# Fitting an antibody Fv to the YdaS antitoxin

Let's begin with a lysine. It sits in a loop just past a pair of glycines, a long, positively charged side chain near a stretch that offers little but backbone. That loop and the neighbouring helices form our site on YdaS, the antitoxin of the YdaST toxin-antitoxin system from Gammaproteobacteria.

Here is the target: MNIYQQLVKHFNSQLATAAALNVDQSTVSGWVRGKHGMSAITAIKAERLTGGAFKATQLCSELSELASAEMNFTQKQAK

And here is the starting Fv: VH: QVQLKESGPGLVAPSQSLSITCTVSGFSFTISVDNWVRQPPGKGLEWLGMIASDGDAYYNSALKSRLSISKDNSKSQVFLKMNSLHTDDTARYYCARIERAAFAYWGQGTTLTVSS VL: DIQMTQSPASLSASVGETVTITCRASGNIEGFLAWYQQKQGKSPQLLVYYSSNLLDGVPSRFSGSGSGTQYSLKINSLQPEDFGSYYCQHRFGYGATFGGGTKLEIK

Co-folded model of the target and the binder:
Amino acid sequence: MNIYQQLVKHFNSQLATAAALNVDQSTVSGWVRGKHGMSAITAIKAERLTGGAFKATQLCSELSELASAEMNFTQKQAK
Amino acid sequence: QVQLKESGPGLVAPSQSLSITCTVSGFSFTISVDNWVRQPPGKGLEWLGMIASDGDAYYNSALKSRLSISKDNSKSQVFLKMNSLHTDDTARYYCARIERAAFAYWGQGTTLTVSS
Amino acid sequence: DIQMTQSPASLSASVGETVTITCRASGNIEGFLAWYQQKQGKSPQLLVYYSSNLLDGVPSRFSGSGSGTQYSLKINSLQPEDFGSYYCQHRFGYGATFGGGTKLEIK
């Protein structure tokens, strides 16, 4: 079960997930099927709504990439 | 079904410390994020703090200096510690779990009396 | 920190009446509000999440509404089992704030 299917179970349905995140149900279905990714703003909202059960960096690859880039920059400066 | 159950000492003297355990049983599809709430006799609900899935804890700012929340995932337990107890800390203490962005599961609560 | 002001603090009503309980937030909470029912001697139970979504099994005579800073719980055609205390709650992120509560009593 992918992370978006787990998020949908947290809200009990795709319709409830869409309502909580203020997106269309088709957007949620697209996440679950891998048709498209979750935006950074929506991922941060999902983290805050779930109290950190789902982290924004787990939900949005762009945020994960930014976190990795910041870590690499910090390590390069320390060397 | 997820079930939560609080257990604690019942009666504690002022200035001592409280330790309450929330034991989680049953199956859940959700990743655990657990909260502590108290209710003084005849009064309303007061949020105390929470522990996120990664183990980071967050506290009510008014009580932060006296609170510690931790968990042991291998035992399915969440712990509340409160130091420097006053008689005003007399309350029923609940643990609650987040689902649907709200406290969907509550324990039955355990009563703490702080008295000489 | 967001503060929640709930009114009225207590309310007397008869079976069959319609009542409304209100919560006001100190700032825009964007619908991130839940309602709980607590019967005497029992734990709180979730009724409404995200201001207007009823939890499965909650009777349709309950409805939540509101936006911005102002939110309401309406109970149509009160039943004997509806008497007790009601609390609103705002949470978004790593914290939570409850309203002061409303005690709903039989007239």
């Amino acid at each position: 079960m992918n992370i978006y299917q787990q998020l949908v179970k947290h809200f009990n349905s795709q319709l409830a997930t869409a309502a909580a995140l203020n997106v269309d149900q088709s957007t949620v279905s697209g996440w679950v099927r891998g048709k498209h990714g979750m935006s950074a703003i929506t991922a941060i909202k999902a983290e805050r709504l779930t109290g950190g059960a789902f982290k924004a960096t787990q939900l949005c690859s762009e945020l994960s990439e930014l976190a990795s880039a910041e870590m690499n920059f910090t390590q390069k400066q320390a060397k | 079904q997820v079930q939560l159950k609080e257990s604690g000492p019942g009666l504690v003297a002022p200035s001592q410390s409280l330790s309450i355990t929330c034991t989680v049983s049953g199956f859940s599809f959700t990743i655990s994020v657990d909260n502590w709430v108290r209710q003084p006799p005849g009064k309303g609900l007061e949020w105390l703090g929470m522990i996120a899935s990664d183990g980071d804890a967050y506290y009510n700012s008014a009580l932060k200096s006296r609170l510690s929340i931790s968990k042991d995932n291998s035992k399915s337990q969440v712990f509340l510690k409160m130091n420097s107890l006053h008689t005003d800390d007399t309350a029923r203490y609940y643990c609650a779990r987040i689902e649907r962005a709200a406290f969907a599961y509550w324990g039955q609560g355990t009563t703490l009396t702080v008295s000489s | 920190d967001i503060q929640m002001t709930q009114s009225p603090a207590s309310l007397s009503a008869s079976v069959g009446e319609t009542v409304t309980i209100t919560c006001r937030a100190s700032g825009n909470i964007e619908g991130f509000l839940a309602w709980y029912q607590q019967k005497q001697g029992k734990s709180p139970q979730l009724l409404v999440y995200y201001s207007s979504n009823l939890l499965d099994g909650v009777p349709s005579r309950f409805s939540g509404s509101g936006s911005g800073t102002q939110y309401s719980l309406k109970i149509n055609s009160l039943q004997p089992e509806d008497f007790g205390s009601y609390y609103c709650q705002h949470r978004f992120g790593y914290g939570a704030t409850f309203g002061g509560g409303t005690k709903l009593e039989i007239k």

Every structure and outcome we discuss is computed, so these are predictions of binding with no measurement behind them. Numbering runs sequentially along each chain. Antibody residues carry VH or VL, and all others belong to the target.

At the outset, VH lies against K9 and H10 on one helix and the loop from G51 to our lysine, K55. VL mainly meets the helix carrying E47, R48 and L49. At each step, a script mutates the working design, the best so far, and we compare the two.

## Step 1: VH S53I

With VH S53I, in CDR-H2, computed binding goes down sharply. The serine hydrogen-bonds to the backbone of G52 and rests against A53, whereas the mutant has no reliable pose. Isoleucine is bulkier and has no hydroxyl, so it probably suits this exposed backbone poorly. We keep the serine.

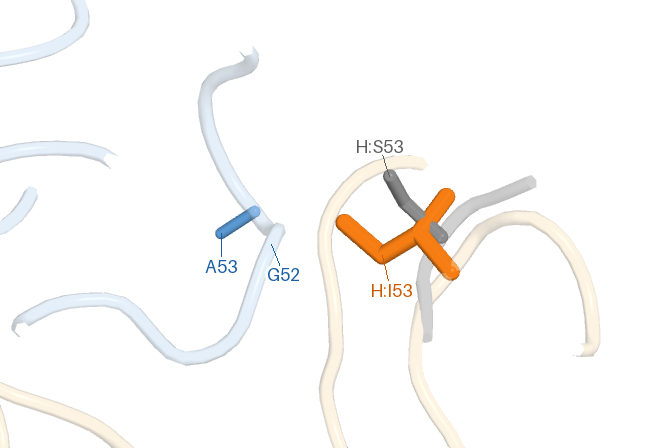
VH S53I beside G52 and A53, with the old side chain in gray, the new one in orange and target residues in blue. In every panel, a dashed line is a polar contact in that particular model; the text counts only contacts that most of the models share.

## Step 2: VH I31F

VH I31F, in CDR-H1, comes out ahead in the prediction. Isoleucine touches A53 and F54; phenylalanine keeps F54 and reaches I3 and Q6. The larger ring seems to bridge the loop and the first helix. Nearby, VH V33 and VH S53 gain contacts with G52. This becomes the working design.

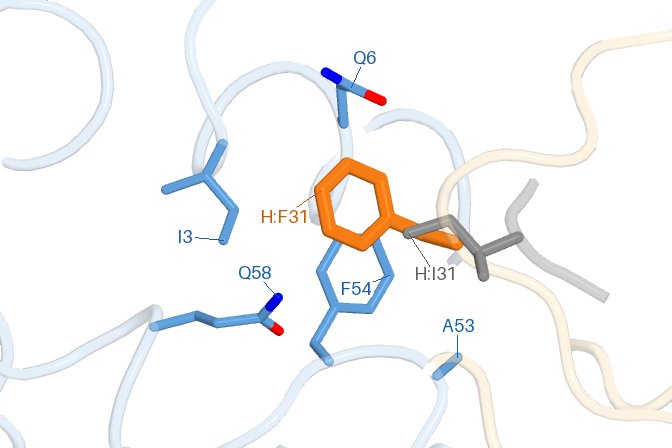
VH I31F among I3, Q6, A53, F54 and Q58.

## Step 3: VH A52R

The CDR-H2 mutation VH A52R gives a much poorer predicted binder. Alanine simply rests on G52. Arginine adds a hydrogen bond to that backbone but brings its positive charge against K55, and VH S53 loses its bonds to G52 and A53. In this pose the gain apparently falls short of the cost, and alanine stays.

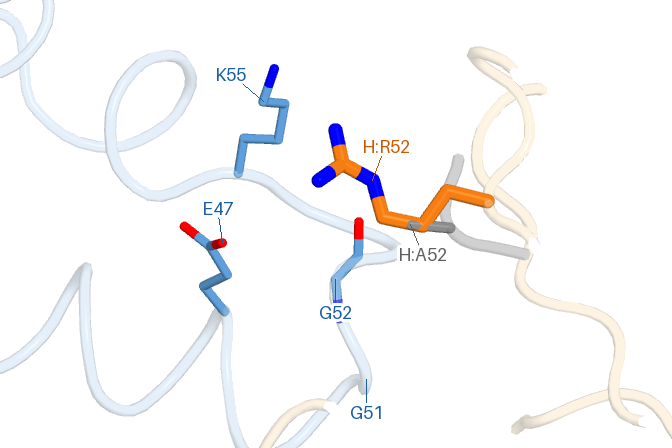
VH A52R with E47, G51, G52 and K55.

## Step 4: VH S32T

Computed binding holds about level with VH S32T, in CDR-H1. Serine and threonine both only graze A53, so the extra methyl group seems to have little to do. We leave it out.

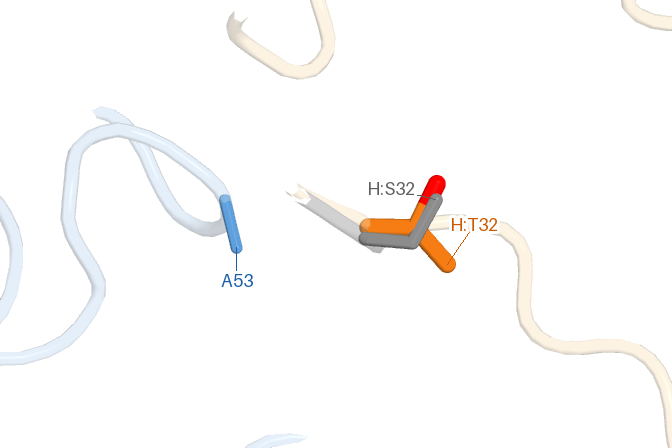
VH S32T next to A53.

## Step 5: VL G93P

VL G93P, in CDR-L3, falls far behind in the prediction. The glycine makes a backbone-to-backbone hydrogen bond with R48, and the mutant cannot be placed with confidence. Proline lacks an amide hydrogen and restricts the backbone, which may unsettle the loop as it sits in this design. Glycine remains.

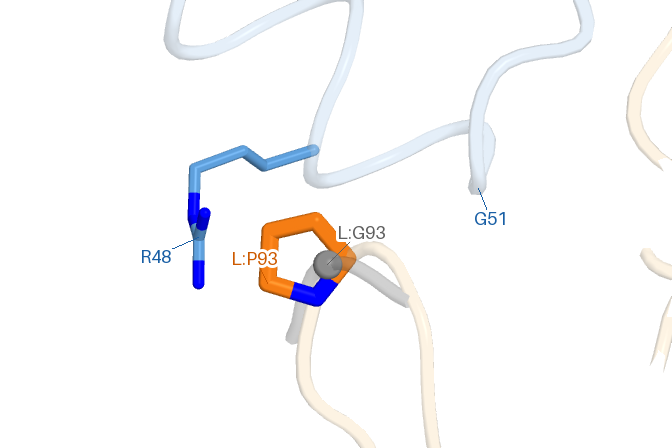
VL G93P, laid onto the earlier design's pose, near R48 and G51.

## Step 6: VH T30V

Back in CDR-H1, VH T30V leaves predicted binding essentially unchanged. Neither residue keeps a steady hold on the target here, which may be why trading a hydroxyl for a methyl matters so little. Threonine stays.

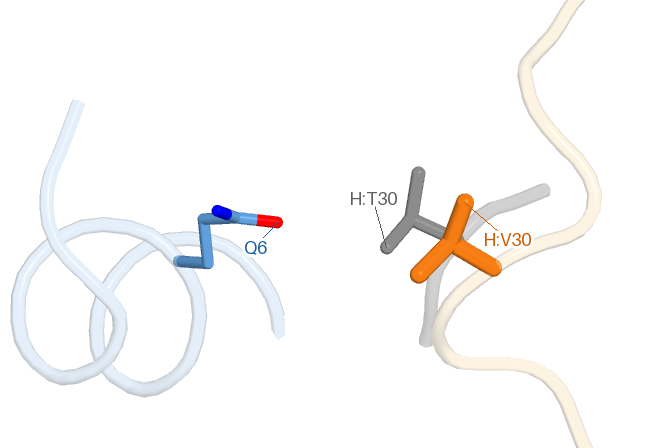
VH T30V near Q6.

## Step 7: VH F31I, D54S and E99Y

Combine VH F31I, VH D54S and VH E99Y, and computed binding drops steeply. These remove the ring against I3, Q6 and F54, take away CDR-H2's salt bridge to K55, and put a bulky tyrosine where CDR-H3 meets H10. No dependable pose emerges. Step 2 suggests that losing the ring contributes, but we cannot divide up the blame, and we keep none of them.

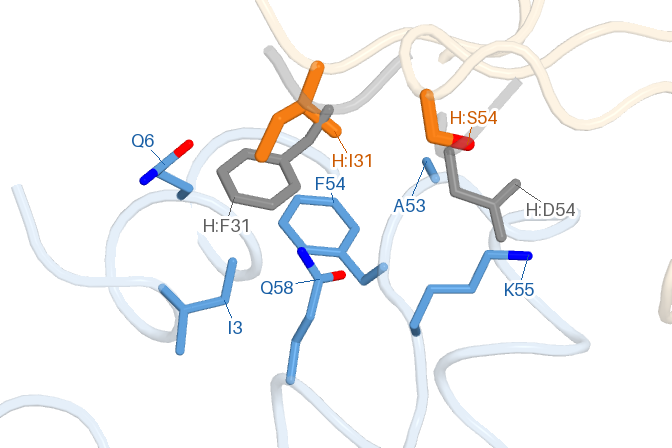
VH F31I and VH D54S with I3, Q6, A53, F54, K55 and Q58.

## Step 8: VH E99Q

VH E99Q, in CDR-H3, makes a better predicted binder. Glutamate and glutamine both lie against H10, so the contacts don't explain the gain. Perhaps a neutral amide is easier to shield from water than a charged carboxylate. Glutamine joins the working design.

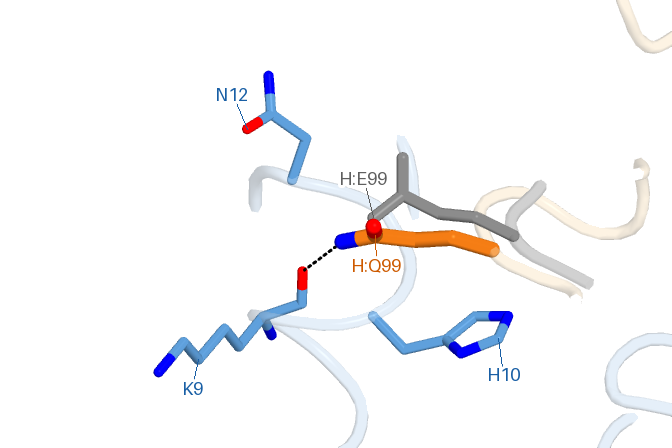
VH E99Q beside K9, H10 and N12.

## Step 9: VH A52R

On this new background, VH A52R comes out behind in the prediction. Arginine keeps alanine's contact with G52 and forms a salt bridge with E47, yet it is still close to the like charge of K55. VH V33 and VH S53 also lose contacts with G52. The bridge appears too little compensation, so we retain alanine.

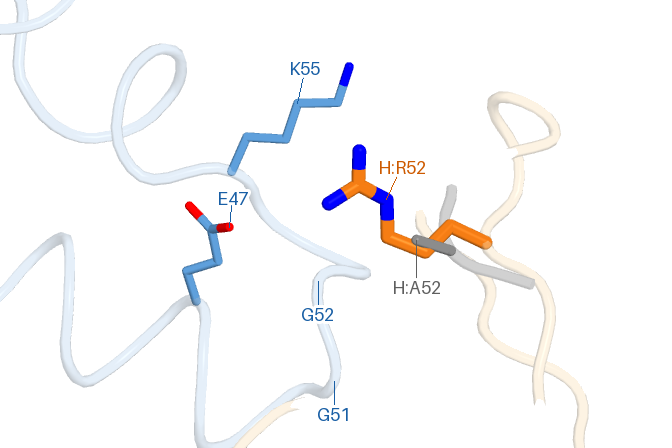
VH A52R near E47, G51, G52 and K55.

## Step 10: VH S32T

VH S32T, now alongside VH Q99, roughly ties in the prediction. Either side chain just brushes A53, and VL F92 loses its contact with K45 at no evident cost. The working design stands.

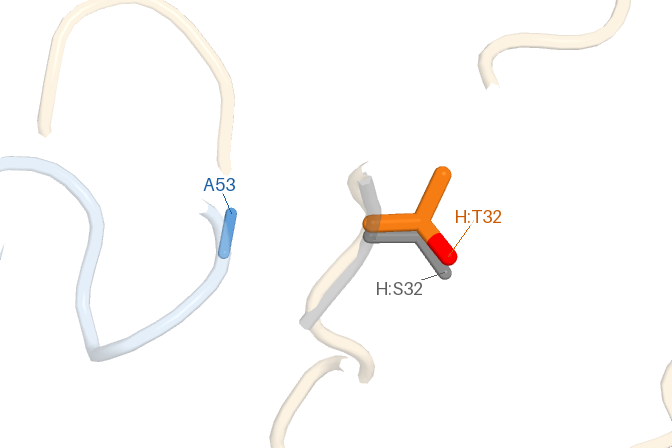
VH S32T alongside A53.

## Step 11: VH A101W

Computed binding goes down with VH A101W, in CDR-H3. Alanine touches L49, and tryptophan extends to F11 and A20 as well. However, VH I98 loses T50, while VL F92 loses K45 and its backbone hydrogen bond to R48. The big ring may gain its contacts by prying its neighbours away. We stay with alanine.

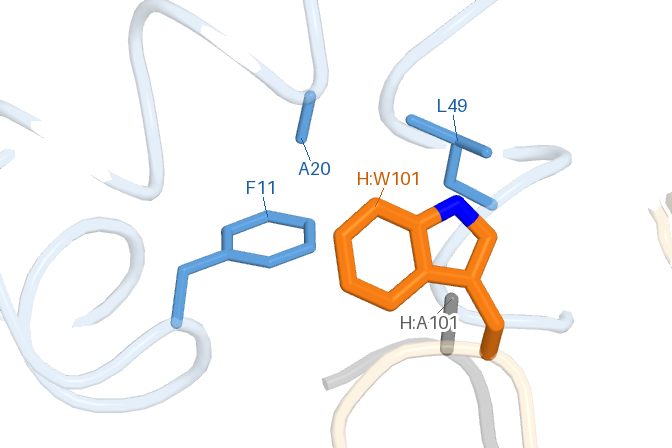
VH A101W among F11, A20 and L49.

## Step 12: VL D56E

VL D56E, in CDR-L2, makes no appreciable difference to predicted binding. Both acids sit at the fringe, scarcely reaching N12, and the longer one finds no new partner. Aspartate remains.

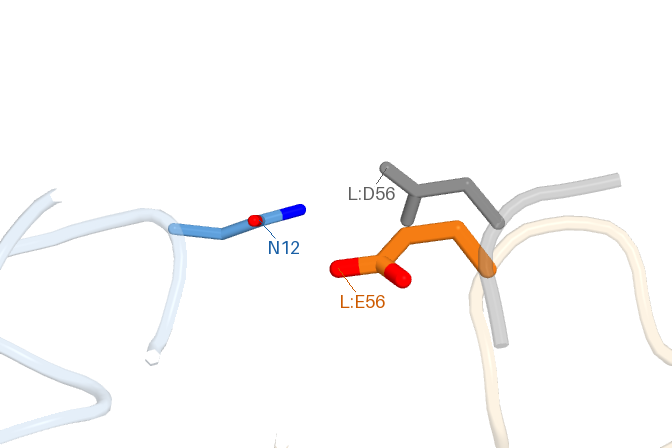
VL D56E near N12.

## Step 13: VH S32T, VH A52R and VL G93P

Together, VH S32T, VH A52R and VL G93P come out ahead in the prediction, and we carry all three forward. VH T32 still only grazes A53. Where alanine rested on G52, VH R52 now hydrogen-bonds to Q58 and to the backbone of G52 and A53, although it remains against K55. VL P93 gives up glycine's hydrogen bond and leans on R48.

The surroundings shift too. VH T30 bonds to Q6, VH F31 reaches Q58, and VH D56 forms a salt bridge with K55, which may offset the arginine's charge. Meanwhile, VH V33 and VH M50 leave G51, and VH S53 loses its backbone bond to G52.

Notice that, tried singly, one of these mutations is neutral and the others lower computed binding. The combination seems to allow a different fit, and no single mutation can take the credit.

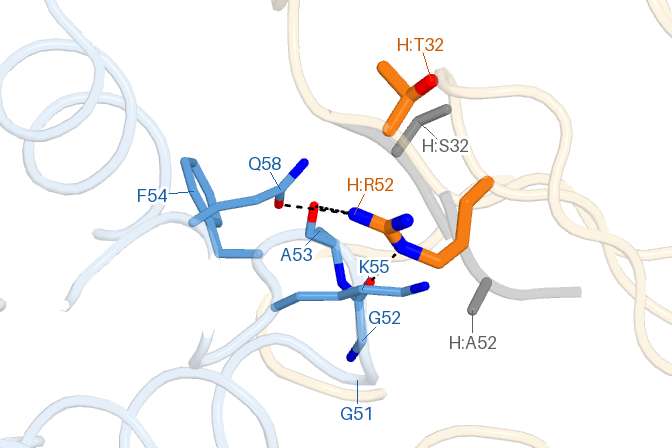
VH A52R and VH S32T with G51, G52, A53, F54, K55 and Q58.

## Step 14: VL F32W

VL F32W, in CDR-L1, is a far poorer predicted binder. Both rings lie on R48 and L49, but with tryptophan, VL Y50 loses its packing on L49 and its hydrogen bond to that backbone. The added bulk probably crowds the tyrosine out. We keep phenylalanine.

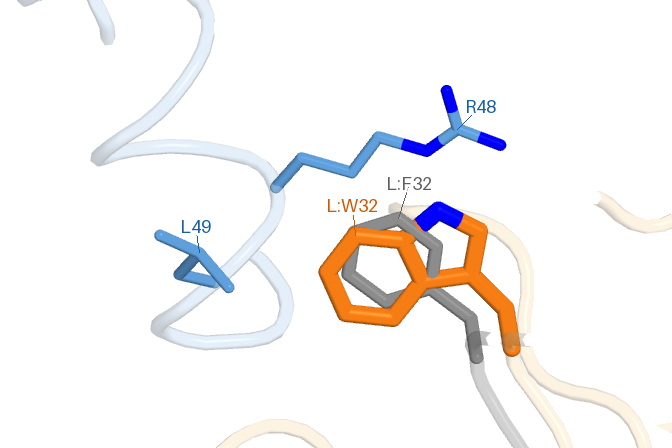
VL F32W against R48 and L49.

## Step 15: VH T30D, F31I and R52A

VH T30D, VH F31I and VH R52A together land far behind in the prediction. They replace the threonine bonded to Q6, the ring spanning I3, Q6, F54 and Q58, and the arginine holding the loop backbone. The variant has no trustworthy pose, plausibly because several anchors go at once. We discard the set.

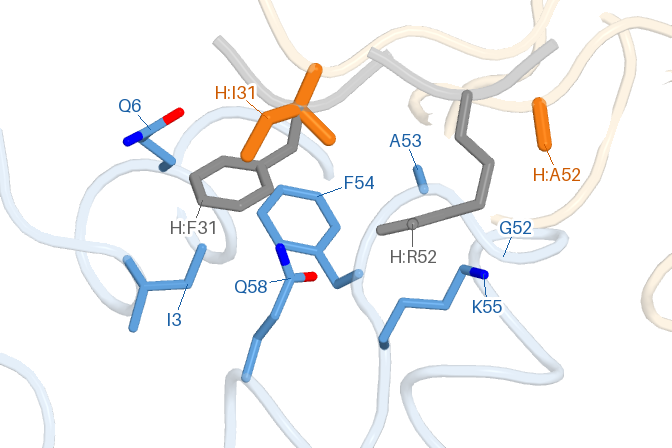
VH F31I and VH R52A with I3, Q6, G52, A53, F54, K55 and Q58.

## Step 16: VH R52D, VH R100F and VL P93A

With VH R52D, VH R100F and VL P93A, computed binding falls a long way. VH D52 makes a salt bridge with K55 but lacks arginine's bonds to G52, A53 and Q58. In CDR-H3, VH F100 touches F11 and N12, without arginine's hydrogen bonds to H10 and F11. VL A93 only skims R48, where proline sat against it.

VH S53 regains bonds to the loop, but VH T30 loses Q6, and VH A101 and VL Y50 lose their bonds to L49. Matching one charge probably cannot repay these losses, though we cannot separate the mutations' effects. The working design is unchanged.

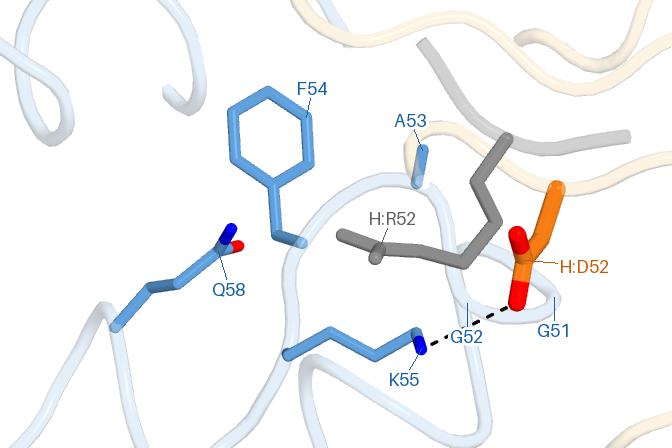
VH R52D with G51, G52, A53, F54, K55 and Q58.

## What this target wants

The best design overall comes from step 13 and carries VH I31F, S32T, A52R and E99Q with VL G93P. It is a far better predicted binder than the start, with a confidently modelled interface.

Here is its sequence: VH: QVQLKESGPGLVAPSQSLSITCTVSGFSFTFTVDNWVRQPPGKGLEWLGMIRSDGDAYYNSALKSRLSISKDNSKSQVFLKMNSLHTDDTARYYCARIQRAAFAYWGQGTTLTVSS VL: DIQMTQSPASLSASVGETVTITCRASGNIEGFLAWYQQKQGKSPQLLVYYSSNLLDGVPSRFSGSGSGTQYSLKINSLQPEDFGSYYCQHRFPYGATFGGGTKLEIK

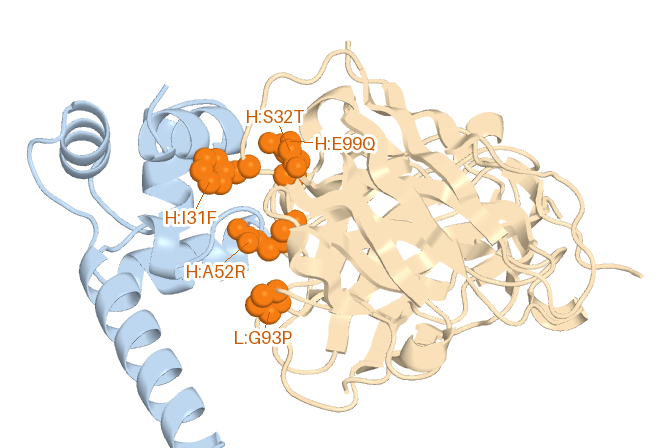
The final complex, with the target pale blue, the Fv pale orange and side chains that differ from the start as orange spheres.

The predictions favor an aromatic ring at VH 31, spanning I3, Q6 and F54, and neutral glutamine at VH 99. They also favor hydrogen bonds to exposed target backbone: VH R52 to G52 and A53, VL R91 to G51, VH R100 to H10 and F11, and VH A101 and VL Y50 to L49. Acids meet the basic residues, VH D56 at K55 and VL E30 at R48, while VL Y94 bonds to E47.

They disfavor tryptophan at VH 101 or VL 32, on either side of L49, and isoleucine in place of the small, polar VH S53. Arginine at VH 52 and proline at VL 93 are favored only in combination, here with VH T32, so avoid introducing either alone.